Student: A glycine sits within a helix at this site, where its missing side chain leaves the backbone exposed. The target is a hemagglutinin from a Porphyromonadaceae bacterium, possibly just one domain, and the binder is a nanobody.

Target sequence: MIIKSTNLSKSPLMEFFQVMKLIAGYLGKEDMETLKLAVVATAFLVGFDTLDAAVKQADKSGFTTVKRERDSVRDNTFVGFMEFLRSMTRYPDPDVSEAARRLLFVTEKYGKSIQAMAREQETSILHNWVGDMRQTGNVALLEKLTHLPWIDKIDEENTQYEATHISSTEEKSTYVTGLTDKARKEMQKAFENLCEAINSHAFIDGETPYIGLADKINVEVANAQQLAKSRATLLKNKKKKKQEKQ

Starting nanobody: QVKLEESGGGSVQTGGSLRLTCAASGRTLSLWKLGWFRQAPGKEREFVSGINRLDGSTGYADSVKGRFTISRDNAKNTVDLQMNSLKPEDTAIYYCAAQWYAGDYLSASNADYWGQGTQVTVSS

A model of the two together, with the target as the first chain:
């Protein structure tokens, strides 16, 4: 089957919403009538518009301002660190300038503008990046550049954003629980029906017209599954560290 | 190639009515959000009215609420704007727009396709 998975059960509402939003965009680049997907695409888009409305209503919660402020704070600190690294590539001591270049290389593997990503994607990437920066080799490089605890500060600010996001998600569930739960369930069913139709037509009529769309869907689902896996690992590690402090 | 073509513009006196039609060709737009913007001389293009995909919910700028009615005909691949009780302030070039991206209503920055525009002139 050319659609590999539709399982998003481990994704938080806002990550699920983002995946559905991206897939809705990909459908707009295809001719649904020519692909024989008009019926399932209609149900998908109706389901998406319903979910979008439910999310917007929940997003008017009392956490919106604090969440925006904490997002801005973590972005500003991360950009400050990146500007520090870039300046240090010009420092006259070659040992220092090489350390800065190596840390820039490590960081740029995560993307050129981490702070410009979707807020939830940024949270997970920063958790992984903090873990990478705390590896022994990278700590040694950081110690050549600064004694200021940049990585610990970014970790703290990312964690504060994550805590606000979790509280905002719980509040949304409290105020609109029936509406958002129903909208998500219906969206997932419409997504599954869309993917089943893609697989069926690819089997009957050949894969070539469907492969481009299927590959984009598979990438988004896999990315969301990886984010959920990384979050589960992070929560397990924090729980273990808390137990170890006994 | 998607093409949007407006018709039904013209001149009317204050209090008159016009019906604008936008016909789409090159693609069926039943799954698109459709609507109308307008631009008066020396002003920026502004939202007038929008209709969600599949004859869904409608939205109107405050200045036209109660006077204008938007509708779509997915079989004909058209969107219409019925304009009643016209005022001199409604004088503008009216543009049809189509948008795939999700949102409340059309926005100029998110619209994927635009018509050439049709002139509406409302005399005193």
């Amino acid at each position: 089957m050319i659609i590999k998975s539709t399982n998003l059960s481990k994704s938080p509402l806002m990550e699920f919403f983002q995946v559905m939003k991206l897939i809705a965009g990909y459908l707009g680049k295809e001719d649904m009538e020519t692909l024989k997907l008009a019926v399932v695409a209609t149900a998908f888009l109706v389901g998406f518009d319903t979910l979008d409305a439910a999310v917007k209503q929940a997003d008017k919660s009392g956490f919106t301002t604090v969440k925006r402020e904490r997002d801005s704070v973590r972005d500003n600190t991360f950009v400050g660190f990146m500007e520090f690294l870039r300046s240090m590539t010009r420092y006259p001591d070659p040992d220092v300038s090489e350390a800065a270049r190596r840390l820039l290389f490590v960081t740029e593997k995560y993307g050129k503008s981490i702070q410009a990503m979707a807020r939830e994607q940024e949270t997970s990437i920063l958790h992984n990046w903090v873990g990478d920066m705390r590896q022994t080799g990278n700590v040694a490089l950081l110690e050549k550049l600064t004694h200021l605890p940049w990585i610990d500060k970014i970790d703290e600010e990312n964690t504060q954003y994550e805590a606000t996001h979790i509280s905002s998600t719980e509040e949304k569930s409290t105020y609109v629980t029936g509406l958002t739960d129903k909208a998500r369930k219906e969206m997932q069913k419409a997504f599954e029906n869309l993917c089943e139709a893609i697989n069926s037509h690819a089997f009957i009529d050949g894969e070539t017209p469907y492969i481009g769309l299927a590959d984009k869907i598979n990438v988004e689902v896999a990315n969301a599954q990886q984010l959920a896996k990384s979050r589960a690992t992070l929560l397990k590690n924090k729980k273990k560290k808390k137990q170890e402090k006994q | 190639q998607v093409k949007l073509e407006e018709s039904g513009g013209g001149s009317v006196q204050t209090g008159g009515s016009l019906r604008l039609t936008c016909a789409a060709s090159g693609r069926t737009l039943s799954l698109w959000k459709l609507g109308w913007f307008r631009q008066a001389p020396g002003k920026e293009r502004e939202f007038v009215s929008g209709i969600n995909r599949l004859d869904g919910s409608t939205g109107y700028a405050d200045s036209v609420k109660g006077r204008f009615t938007i509708s779509r005909d997915n079989a004909k691949n058209t969107v219409d704007l019925q304009m009643n009780s016209l005022k001199p302030e409604d004088t503008a070039i009216y543009y049809c727009a189509a948008q795939w991206y999700a949102g409340d209503y059309l926005s100029a920055s998110n619209a994927d396709y635009w018509g050439q525009g049709t002139q509406v002139t409302v005399s005193s």

How do they meet?

Tutor: Every structure here, and every gain, loss or tie, is a computational estimate rather than a measurement. Numbering runs sequentially along each chain, not by an antibody scheme. The glycine is target Gly28, on a mostly helical surface where nonpolar Ala24, Leu45 and Phe48 lie near acidic Asp49 and Asp52. All three of the nanobody's CDR loops reach this site.

Student: The first trial is Y101K, in CDR3. Binder Tyr101 rests against target Lys21 and hydrogen-bonds to it. What happens?

Tutor: It scores above the starting design and becomes the baseline. Lys101 makes no lasting contact with the target, so the tyrosine's interactions appear dispensable, though the contacts don't explain the gain.

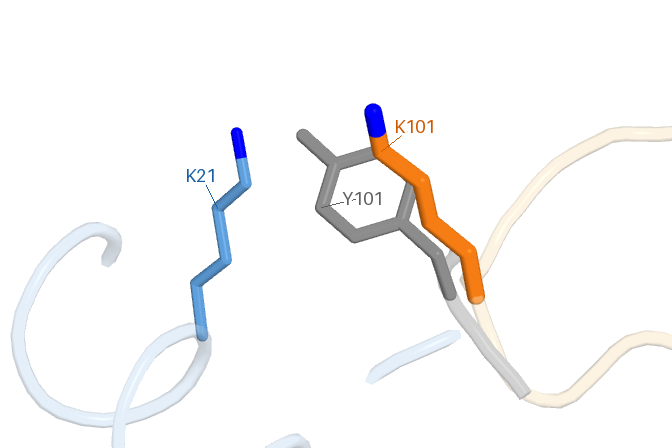
Y101K beside target Lys21, with the old side chain gray, the new one orange and target residues blue. Dashes in these pictures mark polar contacts in a single prediction; the text goes by what most predictions agree on, which may be fewer bonds.

Student: What about R27W in CDR1, where binder Arg27 hydrogen-bonds to the backbone of target Gly28?

Tutor: That scores far below the baseline, and no reliable binding arrangement emerges. A flexible arginine can probably reach that backbone in a way a rigid indole cannot.

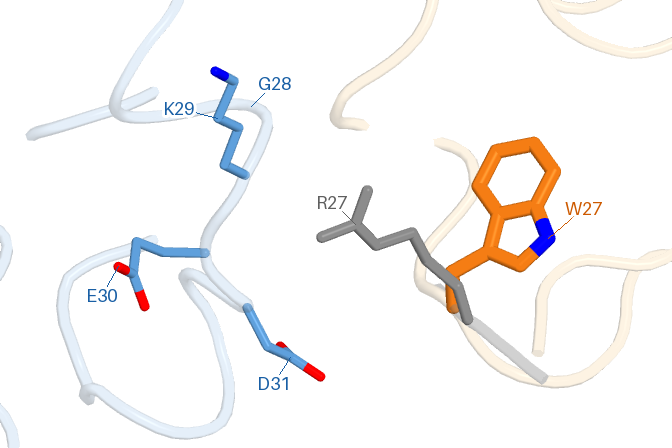
R27W laid onto the earlier design's pose, near target Gly28, Lys29, Glu30 and Asp31.

Student: L34M changes a CDR1 leucine with no persistent target contact. Does it matter?

Tutor: It is predicted to diminish binding. Met34 stays off the target too, so any explanation is indirect; perhaps leucine supports the loop better.

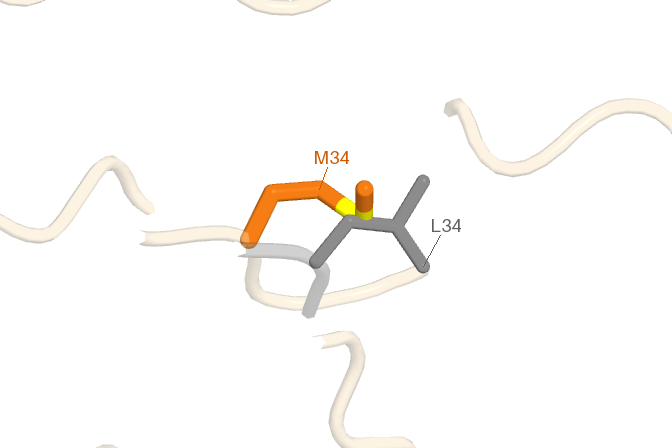
L34M, with no target residue close enough to draw.

Student: How does S57P+D104R fare? Binder Ser57 is in CDR2 and Asp104 in CDR3.

Tutor: Neither holds on to the target in the baseline, although Asp104 pairs with target Lys56 in the starting design. The combination is predicted to boost binding and is carried forward. Neither new residue makes a stable contact, but binder Ala102 gains target Asp49 and Asp52, while binder Leu31 trades target Thr42 for Ala41. Proline may stiffen CDR2, or arginine may suit the acidic surface, but the two cannot be credited separately.

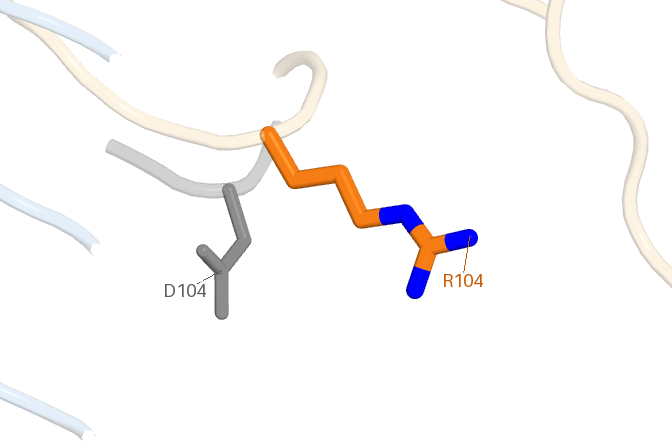
D104R, with no target residue near enough to show.

Student: In CDR2, Arg53 lies against target Leu45 and forms a salt bridge with Asp49. What does R53Y do?

Tutor: The variant scores below the baseline. Tyr53 touches target Leu45, Val46 and Asp49, hydrogen-bonding to Asp49 and to the backbone of the other two. Yet the arginine's salt bridge is gone, as is one from binder Lys33 to Asp49, and binder Leu31 loses Ala41 and Leu45. The new hydrogen bonds apparently cannot repay the lost charge pairing and packing.

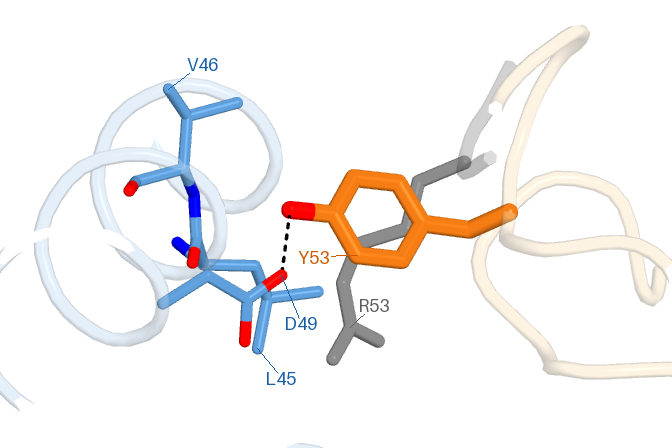
R53Y with target Leu45, Val46 and Asp49.

Student: And S30R, at the CDR1 serine that hydrogen-bonds to target Glu33?

Tutor: It scores about level, so the baseline keeps serine. Arg30 forms a salt bridge with Glu33, and binder Leu31 shifts from target Ala41 to Thr42. Either polar partner seems adequate, perhaps because water competes for this glutamate.

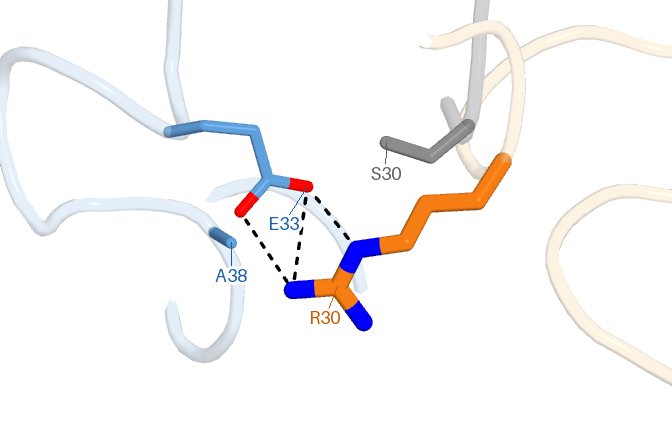
S30R near target Glu33 and Ala38.

Student: Trp100 in CDR3 covers target Ala24, Leu27, Gly28 and Leu45, and hydrogen-bonds to the Ala24 backbone. How does W100Y compare?

Tutor: It scores far above the baseline and replaces it. Tyr100 gives up Leu27 but keeps the other contacts and adds a hydrogen bond to the Gly28 backbone. Binder Gly103 also gains a backbone hydrogen bond to target Asp49, which binder Ala102 no longer touches. The smaller ring probably fits closely over the alanine and glycine while positioning its hydroxyl for the helix backbone.

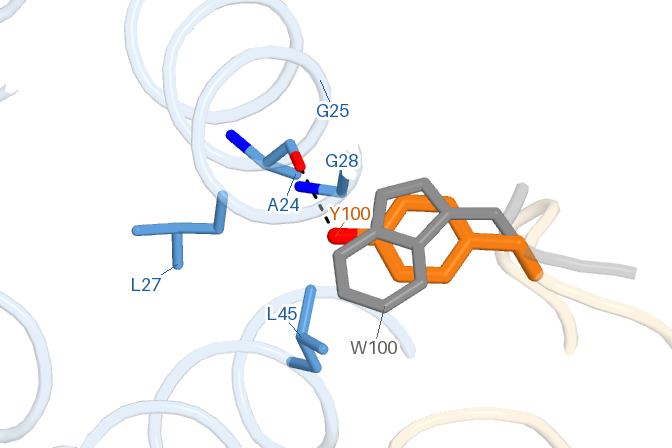
W100Y against target Ala24, Gly25, Leu27, Gly28 and Leu45.

Student: G103R replaces that CDR3 glycine, whose backbone bonds to target Asp49. What is the result?

Tutor: Predicted binding is greatly diminished, and the nanobody has no dependable placement. Despite the acidic residues nearby, arginine may be too bulky, or the loop may need a backbone shape that glycine adopts more easily.

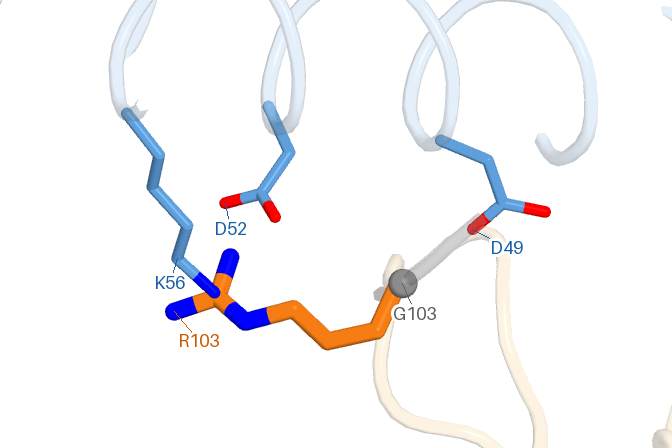
G103R laid onto the earlier design's pose, near target Asp49, Asp52 and Lys56.

Student: What of G56S, at a CDR2 glycine with no regular target contact?

Tutor: This scores below the baseline. Ser56 doesn't engage the target either, but binder Leu54 gains target Val46 and binder Leu31 loses Ala38. A small change in loop shape could be responsible, though these contacts don't settle it.

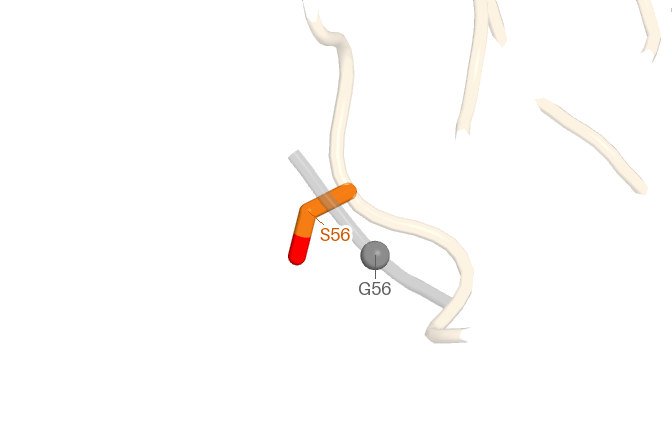
G56S with the old binder laid onto the new pose, and no target residue close enough to draw.

Student: Y100W+G103R changes both the binder tyrosine on target Ala24, Gly28 and Leu45 and the glycine bonded to Asp49. How do they do together?

Tutor: Together they score far below the baseline, with no trustworthy model of the complex. Each is already the poorer choice at its position, and restoring tryptophan evidently doesn't accommodate the arginine.

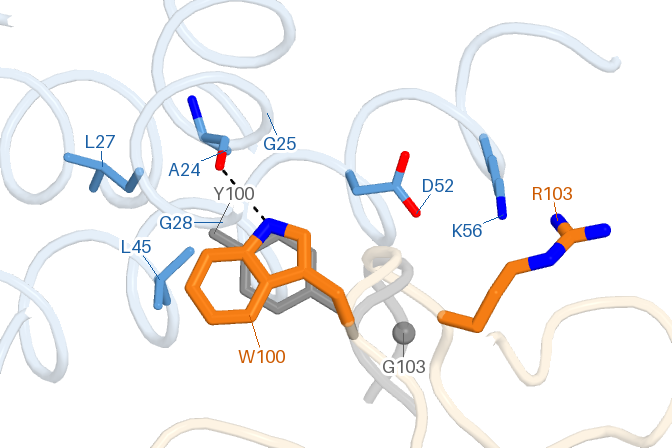
Y100W+G103R with target Ala24, Gly25, Leu27, Gly28, Leu45, Asp52 and Lys56.

Student: With Y100Q, glutamine replaces the ring that hydrogen-bonds to the target backbone at Ala24 and Gly28. What follows?

Tutor: The replacement is predicted to diminish binding sharply, and the binder's position becomes uncertain. Glutamine can form hydrogen bonds, but it probably lacks the reach and broad flat face this patch favors.

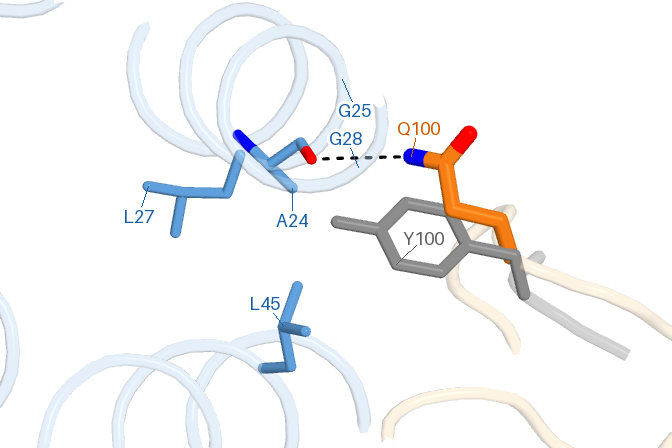
Y100Q beside target Ala24, Gly25, Leu27, Gly28 and Leu45.

Student: Binder Ala102 in CDR3 nestles against target Phe48 and Asp52. What does A102T bring?

Tutor: It scores far below the baseline. Thr102 keeps Phe48 but loses Asp52, while binder Arg104 now touches target Ala53. The space likely suits a lone methyl group, and a branched side chain may nudge the loop aside.

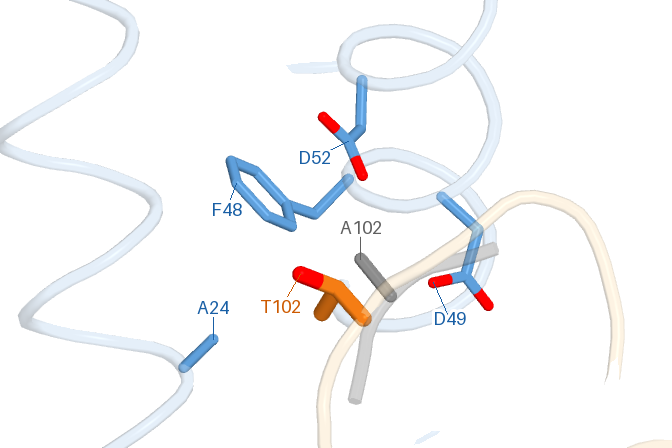
A102T among target Ala24, Phe48, Asp49 and Asp52.

Student: And Y100W+A102T, replacing both the tyrosine over target Ala24, Gly28 and Leu45 and the alanine against Phe48 and Asp52?

Tutor: A large drop in binding is predicted. Trp100 regains target Leu27 but lacks the Gly28 hydrogen bond, and Thr102 touches only Phe48. Binder Gly103 loses its bond to Asp49, while binder Thr28 picks up target Glu33. That Gly103 bond arrives with Tyr100 and survives A102T alone, which suggests the tyrosine helps seat the loop.

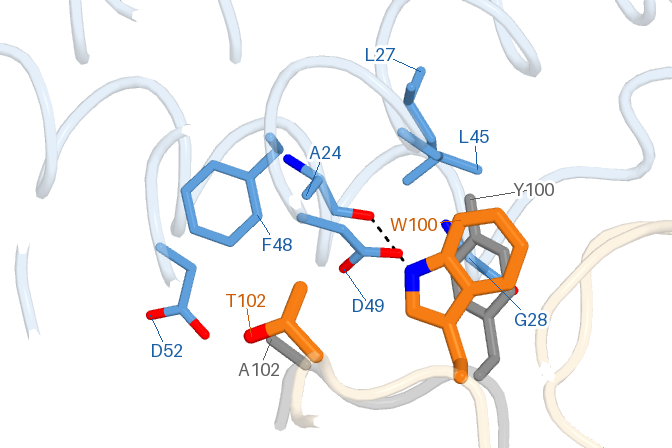
Y100W+A102T with the old binder laid onto the new pose, near target Ala24, Leu27, Gly28, Leu45, Phe48, Asp49 and Asp52.

Student: Y100L puts leucine where tyrosine meets target Ala24, Gly28 and Leu45. How does it score?

Tutor: Far below the baseline, without a convincing bound structure. Leucine is nonpolar but has neither a ring nor a side-chain hydrogen-bond donor. Taken with glutamine and tryptophan, this suggests the position needs both features, in tyrosine's geometry.

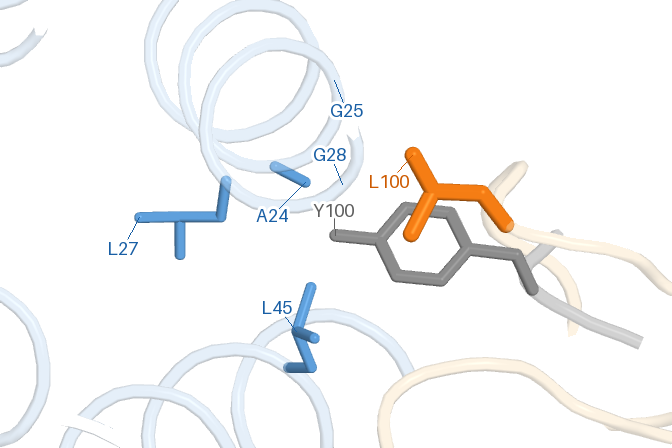
Y100L next to target Ala24, Gly25, Leu27, Gly28 and Leu45.

Student: G103R+A108V pairs two CDR3 replacements. Gly103 bonds to target Asp49, and Ala108 has no consistent target contact. What is predicted?

Tutor: The pair scores far below the baseline and finds no well-defined docking position. G103R does that alone, so valine offers no rescue, and its own effect is unknown.

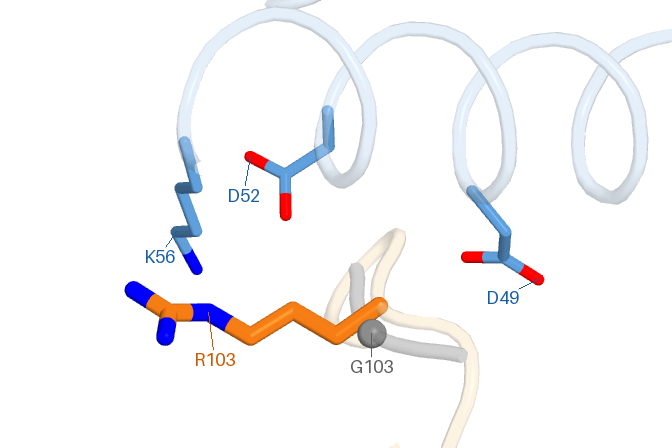
G103R laid onto the earlier design's pose, beside target Asp49, Asp52 and Lys56.

Student: Which design is best overall?

Tutor: The one carrying Y101K+S57P+D104R+W100Y, which scores far above the start and has a confidently predicted interface.

Final nanobody: QVKLEESGGGSVQTGGSLRLTCAASGRTLSLWKLGWFRQAPGKEREFVSGINRLDGPTGYADSVKGRFTISRDNAKNTVDLQMNSLKPEDTAIYYCAAQYKAGRYLSASNADYWGQGTQVTVSS

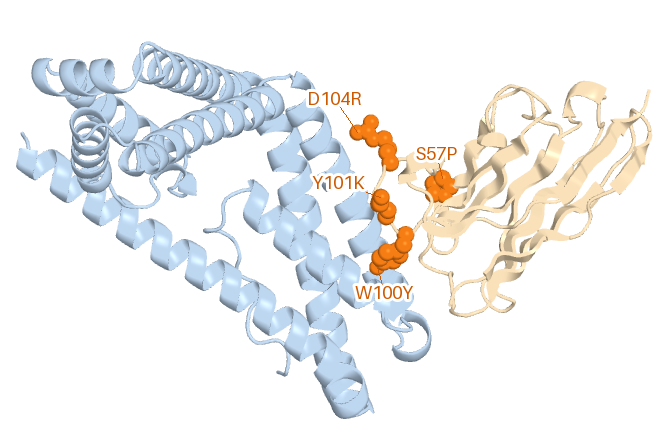
The whole final complex, with the target pale blue, the binder pale orange and side chains that differ from the start as orange spheres.

Student: So what does this target want from a binder?

Tutor: The predictions favor tyrosine at binder position 100, lying over target Ala24, Gly28 and Leu45 and hydrogen-bonding to the helix backbone. They favor small residues just beyond it: Ala102 against target Phe48 and Asp52, and Gly103 offering its backbone to Asp49. That aspartate also pairs with positive side chains, binder Lys33 and Arg53, while binder Arg27 reaches the Gly28 backbone and position 30 can serve Glu33 with serine or arginine.

Binder Leu31 supplies nonpolar packing on target Met32, Ala38, Ala41 and Leu45, and Leu54 on Val39 and Thr42, though neither is varied here. The predictions disfavor tryptophan, glutamine or leucine at 100, added bulk at 102 or 103, and the aromatic replacements tried for Arg27 and Arg53. They also favor keeping binder Leu34 and Gly56, which seem to matter without touching the target.